Tuning an antibody Fv against a helix-turn-helix protein

Our target was a helix-turn-helix domain-containing protein from Desulfovibrionaceae, or possibly one domain of it: MSNSLEKIGSKIRKVRTSNNLSQQRMAELAGISYKYLGEIERGQVNLSVEILLKISNALHVDPSEILAKENTEQDNLFRAKFLLSELSEQDIKRAIDLLEVLKKHS

The starting antibody Fv, numbered sequentially along each chain, was: VH: QVQLQESGPGLVKPSQTLSLTCSFSGFSFNTYLIAIGWIRQPSGKGLEWLAHILGDDETDYNPSLKSRLTISKDTSKNQVSLKITSVTAADTAVYFCARLFIPLLLFPSWGQGTLVTVSS VL: DIQMTQSTSSLSASVGDRVTITCRASQSDDIYVNWYQQKPGKAVKLLIYWNEYLMSGVPSRFSGSGSGTDYTLTISSLQQEDFATYFCQQADSIPLTFGQGTKLEIK

Predicted starting complex, target first:
Amino acid sequence: MSNSLEKIGSKIRKVRTSNNLSQQRMAELAGISYKYLGEIERGQVNLSVEILLKISNALHVDPSEILAKENTEQDNLFRAKFLLSELSEQDIKRAIDLLEVLKKHS
Amino acid sequence: QVQLQESGPGLVKPSQTLSLTCSFSGFSFNTYLIAIGWIRQPSGKGLEWLAHILGDDETDYNPSLKSRLTISKDTSKNQVSLKITSVTAADTAVYFCARLFIPLLLFPSWGQGTLVTVSS
Amino acid sequence: DIQMTQSTSSLSASVGDRVTITCRASQSDDIYVNWYQQKPGKAVKLLIYWNEYLMSGVPSRFSGSGSGTDYTLTISSLQQEDFATYFCQQADSIPLTFGQGTKLEIK
């Protein structure tokens, strides 16, 4: 139980941070307290289905994306964000150019 | 380029409070994707994560040490600080600060570490 | 909490050898594991993240794999500069945890 809550909480944090949301802003969107969201993300409370649905709605994801152990498309997006975060300002501009070419071609 | 540098007292007496500072540059701390964390290593032993802090003051602490740890930041100085209260010889270690990328839970950049010795 | 165990604390090898360092997770479900290299007096260096992805600038002789409880770092042809201590770290959940380290020494 404790490991499952820690994994769910960490997934919520990963999705929230990848959407560039603070805990405070996400708590407002989900209609829960800032402190309670922090406890959820640390796996310190057993969240109800109702709270899971509020969080999922605030994140614009299906609850299954939070409960799933693996999601290749989501993981690829996290990795893409990491790679971009490692680039210099000049290489970011080059990366944007490459993404524009890919988008135009698709 | 990303840089992190630890600063600490070198020697601390038992029961005192250990204070550490991490000075950083070369990345934005205004994003919710990035935290700065502290990891320590006692001589000849493994790495132990202590705490981390995000740009919005969101924090996490190692549960086994939480009652003794306080992490804080001063964004205007590009600094993150860690305090450890009531130190003992068990707190003697090299202390590292490191950048944490939250969605992948990885530390892509580390400082070189600073040795802190707790001795009477 | 997920605990990571590196049961081998030191390992002796020669330049040119293929070396495998193992890390075991305390749970059986697949996790993500990161690998770090530590040399005395140097900043710790991230080599491999999420089991298999090489960080930029890390030589291709390094590779990572694993599933379930067992995760490995492999150096296909050991070089002089590869003698160091290697740590695994689980990247699944907070609290963040590391293995105890495996020191790779010259035989």
């Amino acid at each position: 139980m404790s490991n499952s809550l820690e994994k769910i909480g960490s997934k919520i944090r990963k999705v929230r941070t990848s959407n560039n949301l603070s805990q405070q802003r996400m708590a407002e969107l989900a209609g829960i307290s800032y402190k309670y969201l922090g406890e959820i993300e640390r796996g310190q409370v057993n969240l109800s289905v109702e709270i899971l649905l509020k969080i999922s709605n605030a994140l614009h994801v299906d609850p299954s994306e939070i409960l799933a152990k693996e999601n290749t498309e989501q993981d690829n997006l996290f990795r893409a964000k990491f790679l971009l975060s490692e680039l210099s300002e000049q290489d970011i501009k080059r990366a944007i150019d490459l993404l524009e070419v890919l988008k135009k071609h698709s | 380029q990303v840089q992190l540098q630890e600063s600490g007292p070198g020697l601390v007496k038992p029961s005192q409070t250990l204070s550490l500072t991490c000075s950083f540059s070369g990345f934005s701390f205004n994003t919710y994707l990035i935290a700065i964390g502290w990891i320590r290593q006692p001589s000849g032993k493994g790495l132990e994560w202590l705490a981390h802090i995000l740009g919005d003051d969101e924090t996490d602490y190692n549960p086994s040490l939480k009652s003794r740890l306080t992490i804080s930041k001063d964004t205007s100085k590009n600094q993150v600080s860690l305090k450890i209260t009531s130190v003992t010889a068990a707190d003697t270690a090299v202390y590292f600060c490191a950048r944490l990328f939250i969605p992948l839970l990885l530390f892509p950049s580390w400082g070189q570490g600073t040795l802190v010795t707790v001795s009477s | 909490d997920i605990q990571m165990t590196q049961s081998t604390s030191s390992l002796s090898a020669s330049v040119g050898d293929r070396v495998t360092i193992t890390c075991r997770a305390s749970q059986s479900d697949d996790i993500y594991v990161n690998w770090y290299q530590q040399k005395p007096g140097k900043a710790v260096k991230l080599l491999i993240y999420w089991n298999e992805y090489l960080m930029s600038g890390v030589p291709s002789r390094f590779s990572g794999s694993g599933s379930g409880t067992d995760y490995t770092l492999t150096i296909s042809s050991l070089q002089q500069e590869d003698f160091a201590t290697y740590f695994c770290q689980q990247a699944d959940s907070i609290p963040l945890t590391f293995g105890q380290g495996t020191k790779l020494e010259i035989k």

All structures and outcomes here came from computation, and none from experiment.

The first mutant combined heavy-chain L104F with light-chain S93P. Next to the starting design, our initial reference, it was predicted to bind worse. Leu104, in CDR-H3, had nestled against the target's Phe78, Arg79 and Phe82, whereas phenylalanine found no steady partner. Proline at light-chain 93 kept serine's contact with target Glu6. The larger ring may have fitted poorly, though the swaps were not tested separately.

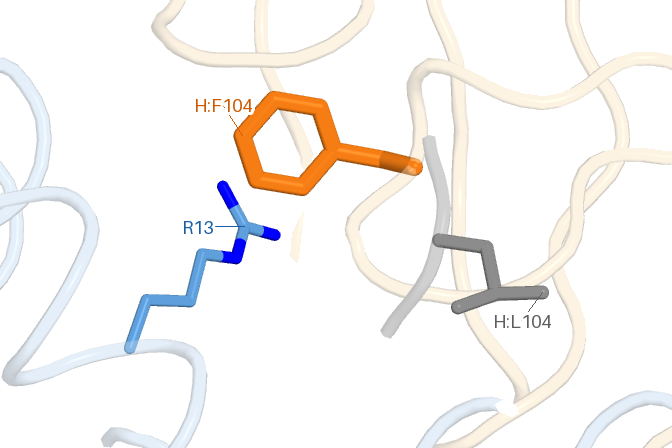
Heavy-chain L104F with target Arg13, the old binder laid onto the new pose, showing the old side chain in gray, the new in orange and the target in blue. Dashes in these pictures mark polar contacts in a single prediction; some don't hold up in repeat predictions, and the text doesn't count them.

With heavy-chain P103E and light-chain S93N installed, the Fv was expected to be an inferior binder. Pro103 had touched target Phe78. Glutamate kept that contact, adding a salt bridge to Lys81 and a hydrogen bond to the Ser18 backbone, while light-chain Asn93 still met target Glu6. But contacts with the target's Asn3, Lys14 and Arg42 disappeared elsewhere, so the local gains may have cost some overall fit.

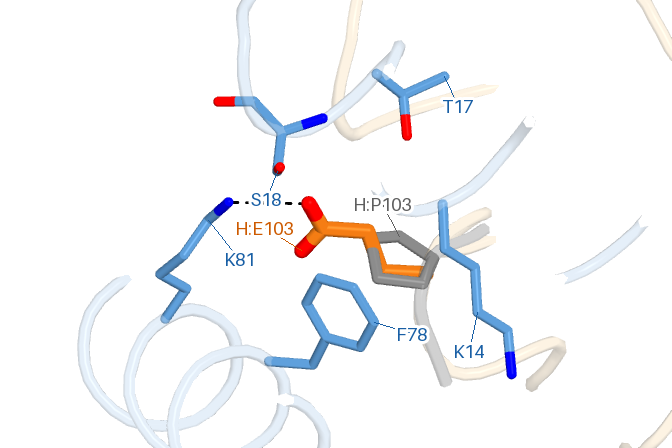
Heavy-chain P103E with target Ser18, Phe78 and Lys81.

Checked in silico, light-chain Y49F with Y53N looked like a major downgrade. Framework Tyr49 had hydrogen-bonded to target Arg79 and leaned on both it and Phe82, and Tyr53 of CDR-L2 had also rested on Arg79. The mutant could not be placed reliably on the target, leaving no new contacts to interpret.

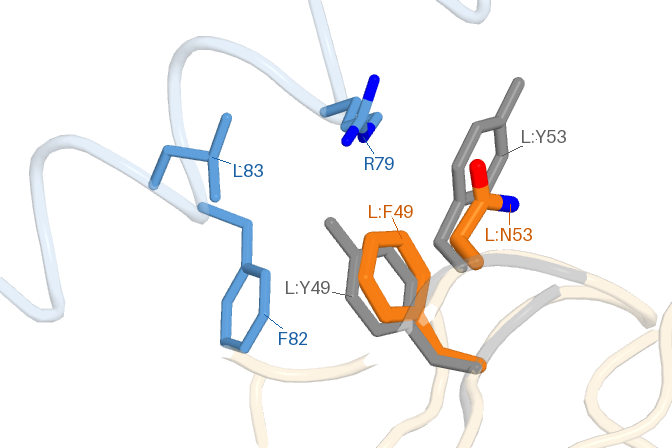
Light-chain Y49F and Y53N, laid onto the earlier design's pose, with target Arg79, Phe82 and Leu83.

The mutant carrying light-chain D30N and Y32K honestly looked like an improvement in the model. In CDR-L1, Asp30 had sat near the target's Glu70, acid against acid, and neutral asparagine made a hydrogen bond there instead. Tyr32 had touched and hydrogen-bonded to target Asp75, and lysine replaced that with a salt bridge. Both swaps plausibly suited this acidic stretch, and both went into the new reference.

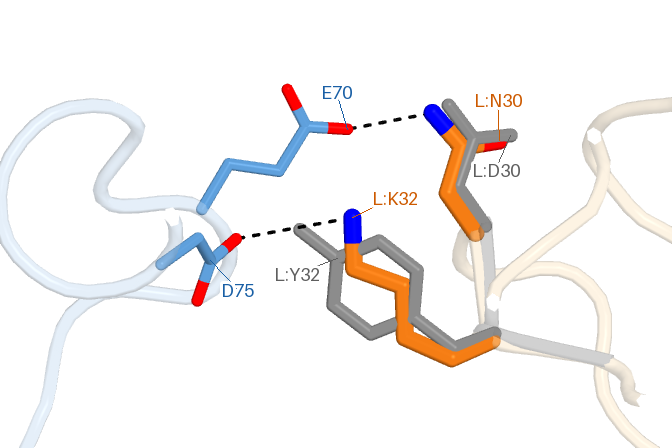
Light-chain D30N and Y32K with target Glu70 and Asp75.

Next to that reference, the mutant with heavy-chain L33D and I34T was predicted to bind better. Leu33, in CDR-H1, had only grazed the target's Thr17 and Ser18. Aspartate settled against Thr17 and formed a salt bridge with Lys81, and neighboring heavy-chain Tyr32 gained a backbone hydrogen bond to target Asn20. Position 34 had no lasting contact before or after. The aspartate offered the likelier explanation, although an indirect effect of threonine remained possible. Both were carried forward.

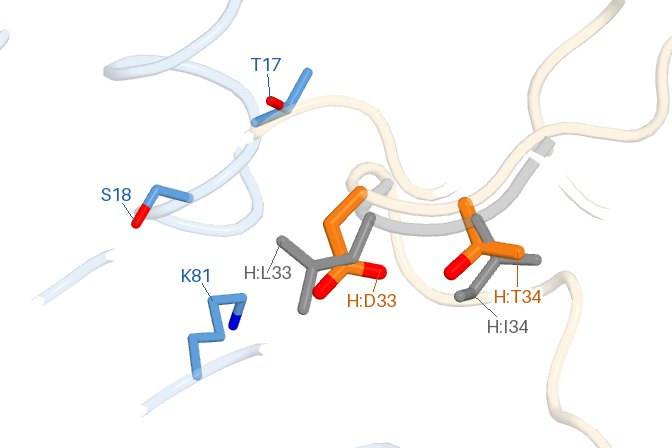
Heavy-chain L33D and I34T with target Thr17, Ser18 and Lys81.

With heavy-chain P108A and light-chain M55W in place, the prediction was a far inferior binder. Pro108 of CDR-H3 and Met55 of CDR-L2 had both pressed on target Phe82. Shrinking one while enlarging the other might have spoiled the fit around that ring, but no trustworthy binding pose emerged to show it.

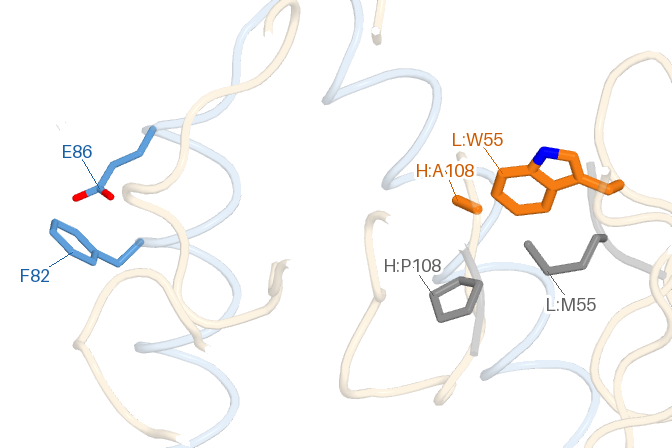
Light-chain M55W and heavy-chain P108A with target Phe82 and Glu86.

Heavy-chain P103E, now paired with light-chain M55R, looked like a steep downgrade in silico. Glu103 again reached the target's Lys81 and Ser18. Arg55 gave up methionine's contact with target Phe82 for a salt bridge to Glu86, while heavy-chain Arg99 lost its own bridge to that residue. In effect, Glu86 changed partners and Phe82 lost some nonpolar cover, which was probably a poor trade.

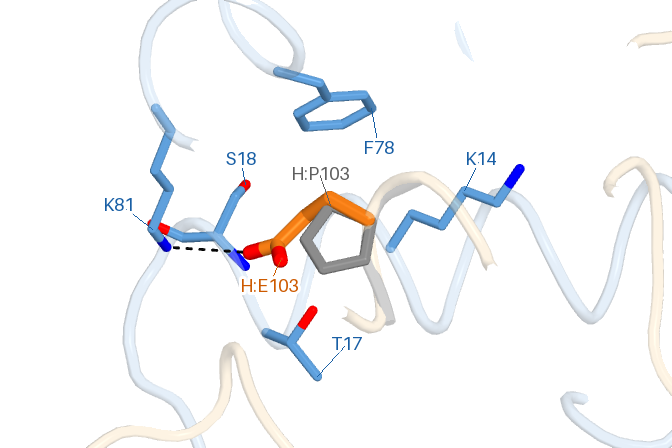
Heavy-chain P103E with target Thr17, Ser18, Phe78 and Lys81.

The mutant with heavy-chain Y32S and light-chain D29Y was, frankly, a long step backward in predicted binding. Tyr32 had lain along the target loop of Asn20, Leu21 and Ser22. Serine covered less of it, despite adding hydrogen bonds to its backbone. In CDR-L1, Asp29 had formed a salt bridge with target Lys69, whereas tyrosine merely brushed Lys7. Either loss could have mattered.

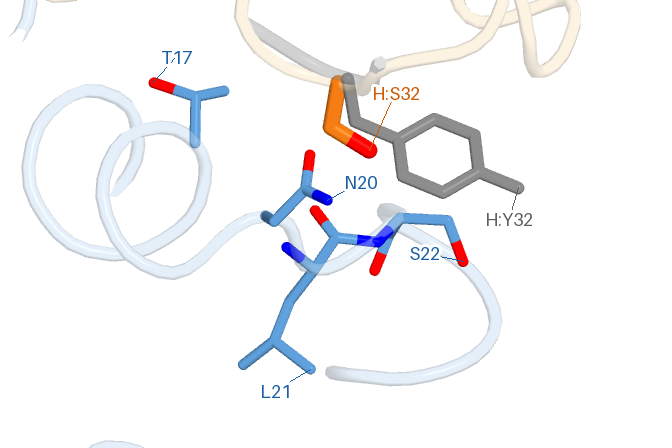
Heavy-chain Y32S with target Asn20, Leu21 and Ser22.

Compared with the reference, light-chain Y49W alone was computed to bind far worse. Tryptophan lay against the target's Arg79 and Phe82 just as tyrosine had, and light-chain Tyr53 even gained a hydrogen bond to Arg79. The contacts did not explain this result.

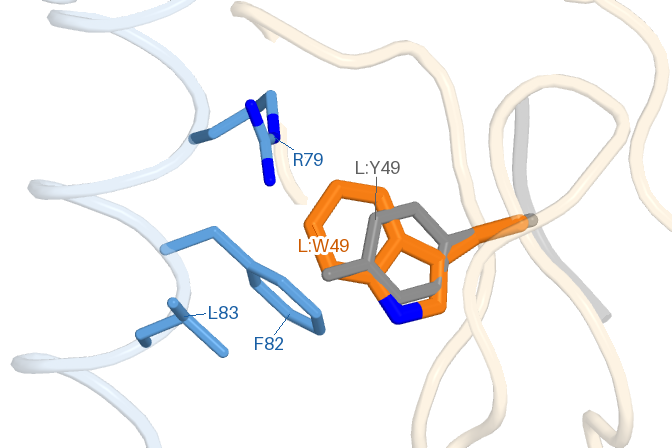
Light-chain Y49W with target Arg79, Phe82 and Leu83.

With heavy-chain G55V installed, the Fv was expected to be a superior binder, and it became the reference. Neither glycine nor valine at this CDR-H2 position held any steady contact with the target. Valine restricts the backbone more, so it may have steadied the loop whose Glu58 paired with the target's Arg13 and Arg16, but that was only a conjecture.

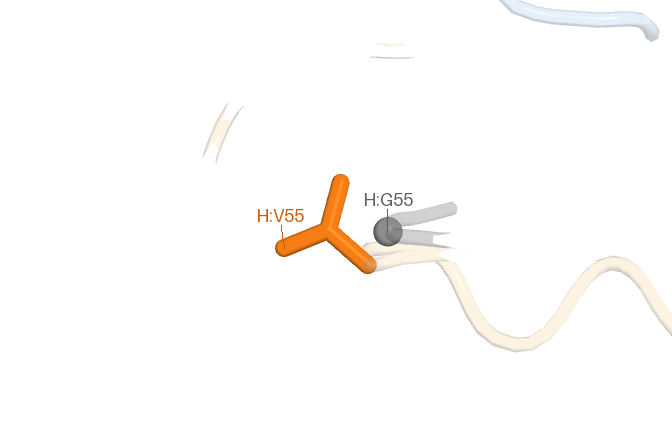
Heavy-chain G55V, with no target residue near enough to be drawn.

Checked computationally, light-chain N30D with M55L looked like a downgrade. Restoring aspartate removed the hydrogen bond to target Glu70 and put like charges side by side again. Leucine kept methionine's contact with target Phe82, though heavy-chain Phe101 lost touch with target Ser85. Repulsion fitted the earlier result at position 30, but the leucine could have contributed too.

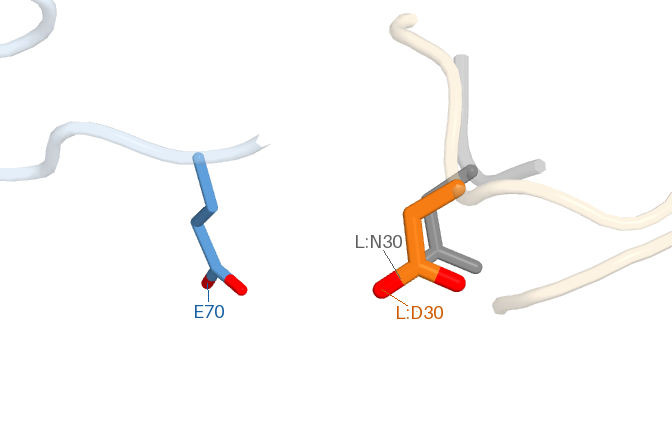
Light-chain N30D with target Glu70.

The heavy-chain L104R mutant honestly looked like a big step backward in the model. Leucine had sat against the target's Phe78 and Phe82. Arginine left Phe82 and formed salt bridges with Glu70 and Asp75, but it also came near the target's positive Lys14, and light-chain Asn30 lost its bond to Glu70. Apparently the new charge pairs could not repay the lost packing and the disturbance around them.

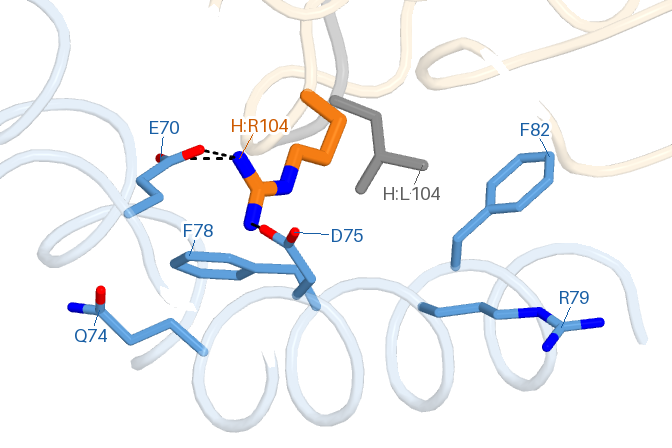
Heavy-chain L104R with target Glu70, Asp75, Phe78 and Phe82.

Set beside the reference, the mutant with light-chain Y49S and D92F was predicted to bind worse. Serine hydrogen-bonded to target Arg79 but gave up tyrosine's contact with Phe82. In CDR-L3, Phe92 still touched target Lys7 and bonded through its backbone to Ser10 and Lys14, but aspartate's salt bridge to Lys7 was gone. The cost could have come from the missing ring, the missing charge or both.

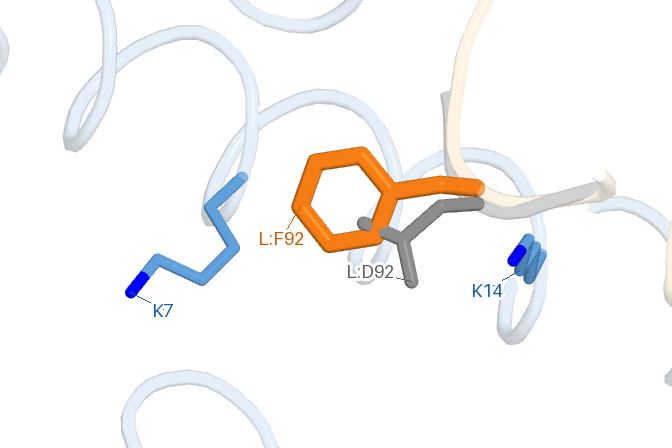
Light-chain D92F with target Lys7 and Lys14.

With heavy-chain Y32Q and L105W installed, the Fv was modelled as a roughly equivalent binder. Glutamine reproduced tyrosine's contacts with the target's Asn20, Leu21 and Ser22. Tryptophan kept leucine's contact with target Lys14, reached Arg13 and hydrogen-bonded to Ser10. Elsewhere, light-chain hydrogen bonds to target Lys7 and Lys14 were lost. Gains and losses seemed to cancel, and the reference stayed unchanged.

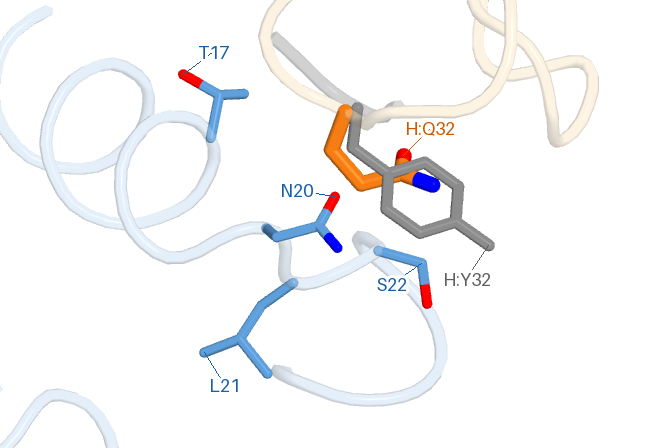
Heavy-chain Y32Q with target Asn20, Leu21 and Ser22.

In silico, heavy-chain Y32T with P103W looked like a severe downgrade. Threonine hydrogen-bonded to the target's Thr17 and Asn20 but no longer covered Leu21 and Ser22. Tryptophan added target Phe78 and Lys81 to proline's contacts with Thr17 and Ser18, yet heavy-chain Pro108 came away from target Phe82. Losing Pro103 may have reshaped CDR-H3, although the shorter side chain at 32 was also suspect.

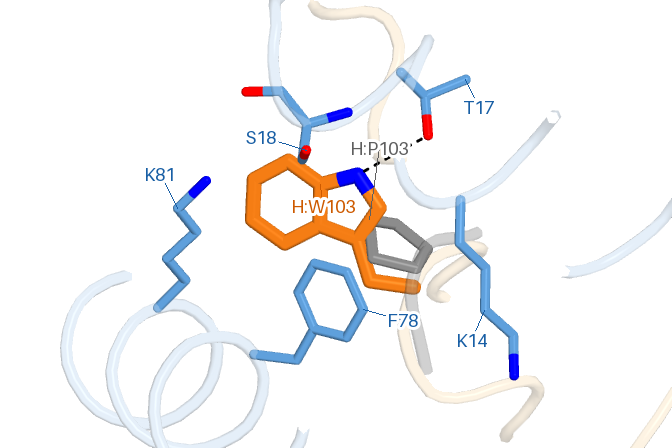
Heavy-chain P103W with target Thr17, Ser18, Phe78 and Lys81.

The mutant with light-chain Q27L and D29E honestly looked like a wash in the prediction. Glutamate preserved the salt bridge to target Lys69. Both positions let go of target Lys7, and leucine only skimmed Asn3, which suggested that these particular links to Lys7 were dispensable. Neither swap was kept.

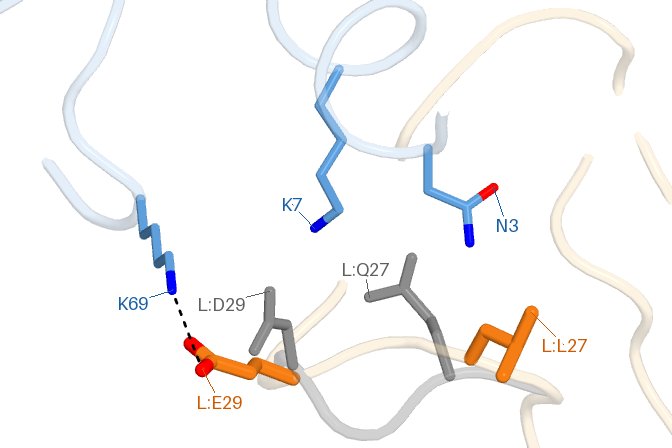
Light-chain D29E and Q27L with target Asn3, Lys7 and Lys69.

The best design therefore carried heavy-chain L33D, I34T and G55V with light-chain D30N and Y32K. It was predicted to bind far better than the start, with a confidently modelled interface, and its sequence was: VH: QVQLQESGPGLVKPSQTLSLTCSFSGFSFNTYDTAIGWIRQPSGKGLEWLAHILVDDETDYNPSLKSRLTISKDTSKNQVSLKITSVTAADTAVYFCARLFIPLLLFPSWGQGTLVTVSS VL: DIQMTQSTSSLSASVGDRVTITCRASQSDNIKVNWYQQKPGKAVKLLIYWNEYLMSGVPSRFSGSGSGTDYTLTISSLQQEDFATYFCQQADSIPLTFGQGTKLEIK

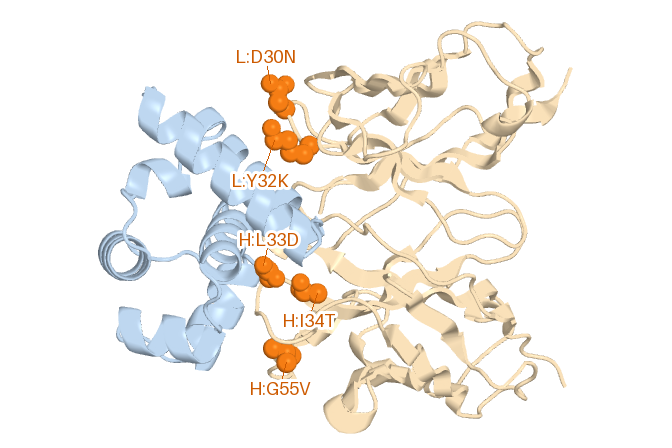
The whole final complex, with the target pale blue, the binder pale orange and the side chains that differ from the start as orange spheres.

So what did this target want? The predictions favored nonpolar and aromatic packing around its Phe78 and Phe82, supplied by heavy-chain Phe101, Leu104, Leu106 and Pro108 and light-chain Tyr49, Trp50 and Met55. The clearest warnings came from single swaps: arginine at heavy-chain 104 and tryptophan at light-chain 49.

Around that core, they favored complementary polar groups: a neutral hydrogen-bond donor at light-chain 30 for target Glu70, a positive charge at light-chain 32 for Asp75, and an acid at light-chain 29 for Lys69. Heavy-chain Glu58 and Asp60 met the target's Arg13, and heavy-chain Arg99 its Glu86, though these were never varied. On the heavy chain, the better designs also had proline at 103, valine at 55, and a residue at 32 long enough to lie along target Asn20 to Ser22. Heavy-chain Asp33 with Thr34 was favored too, although the bridge to target Lys81 did not persist in the final model.

The predictions argued against placing an acid beside the target's Glu70, uncovering its Phe82, or buying new salt bridges at the expense of existing packing. Since most swaps came in pairs, these preferences were firmer for the combinations than for any one residue.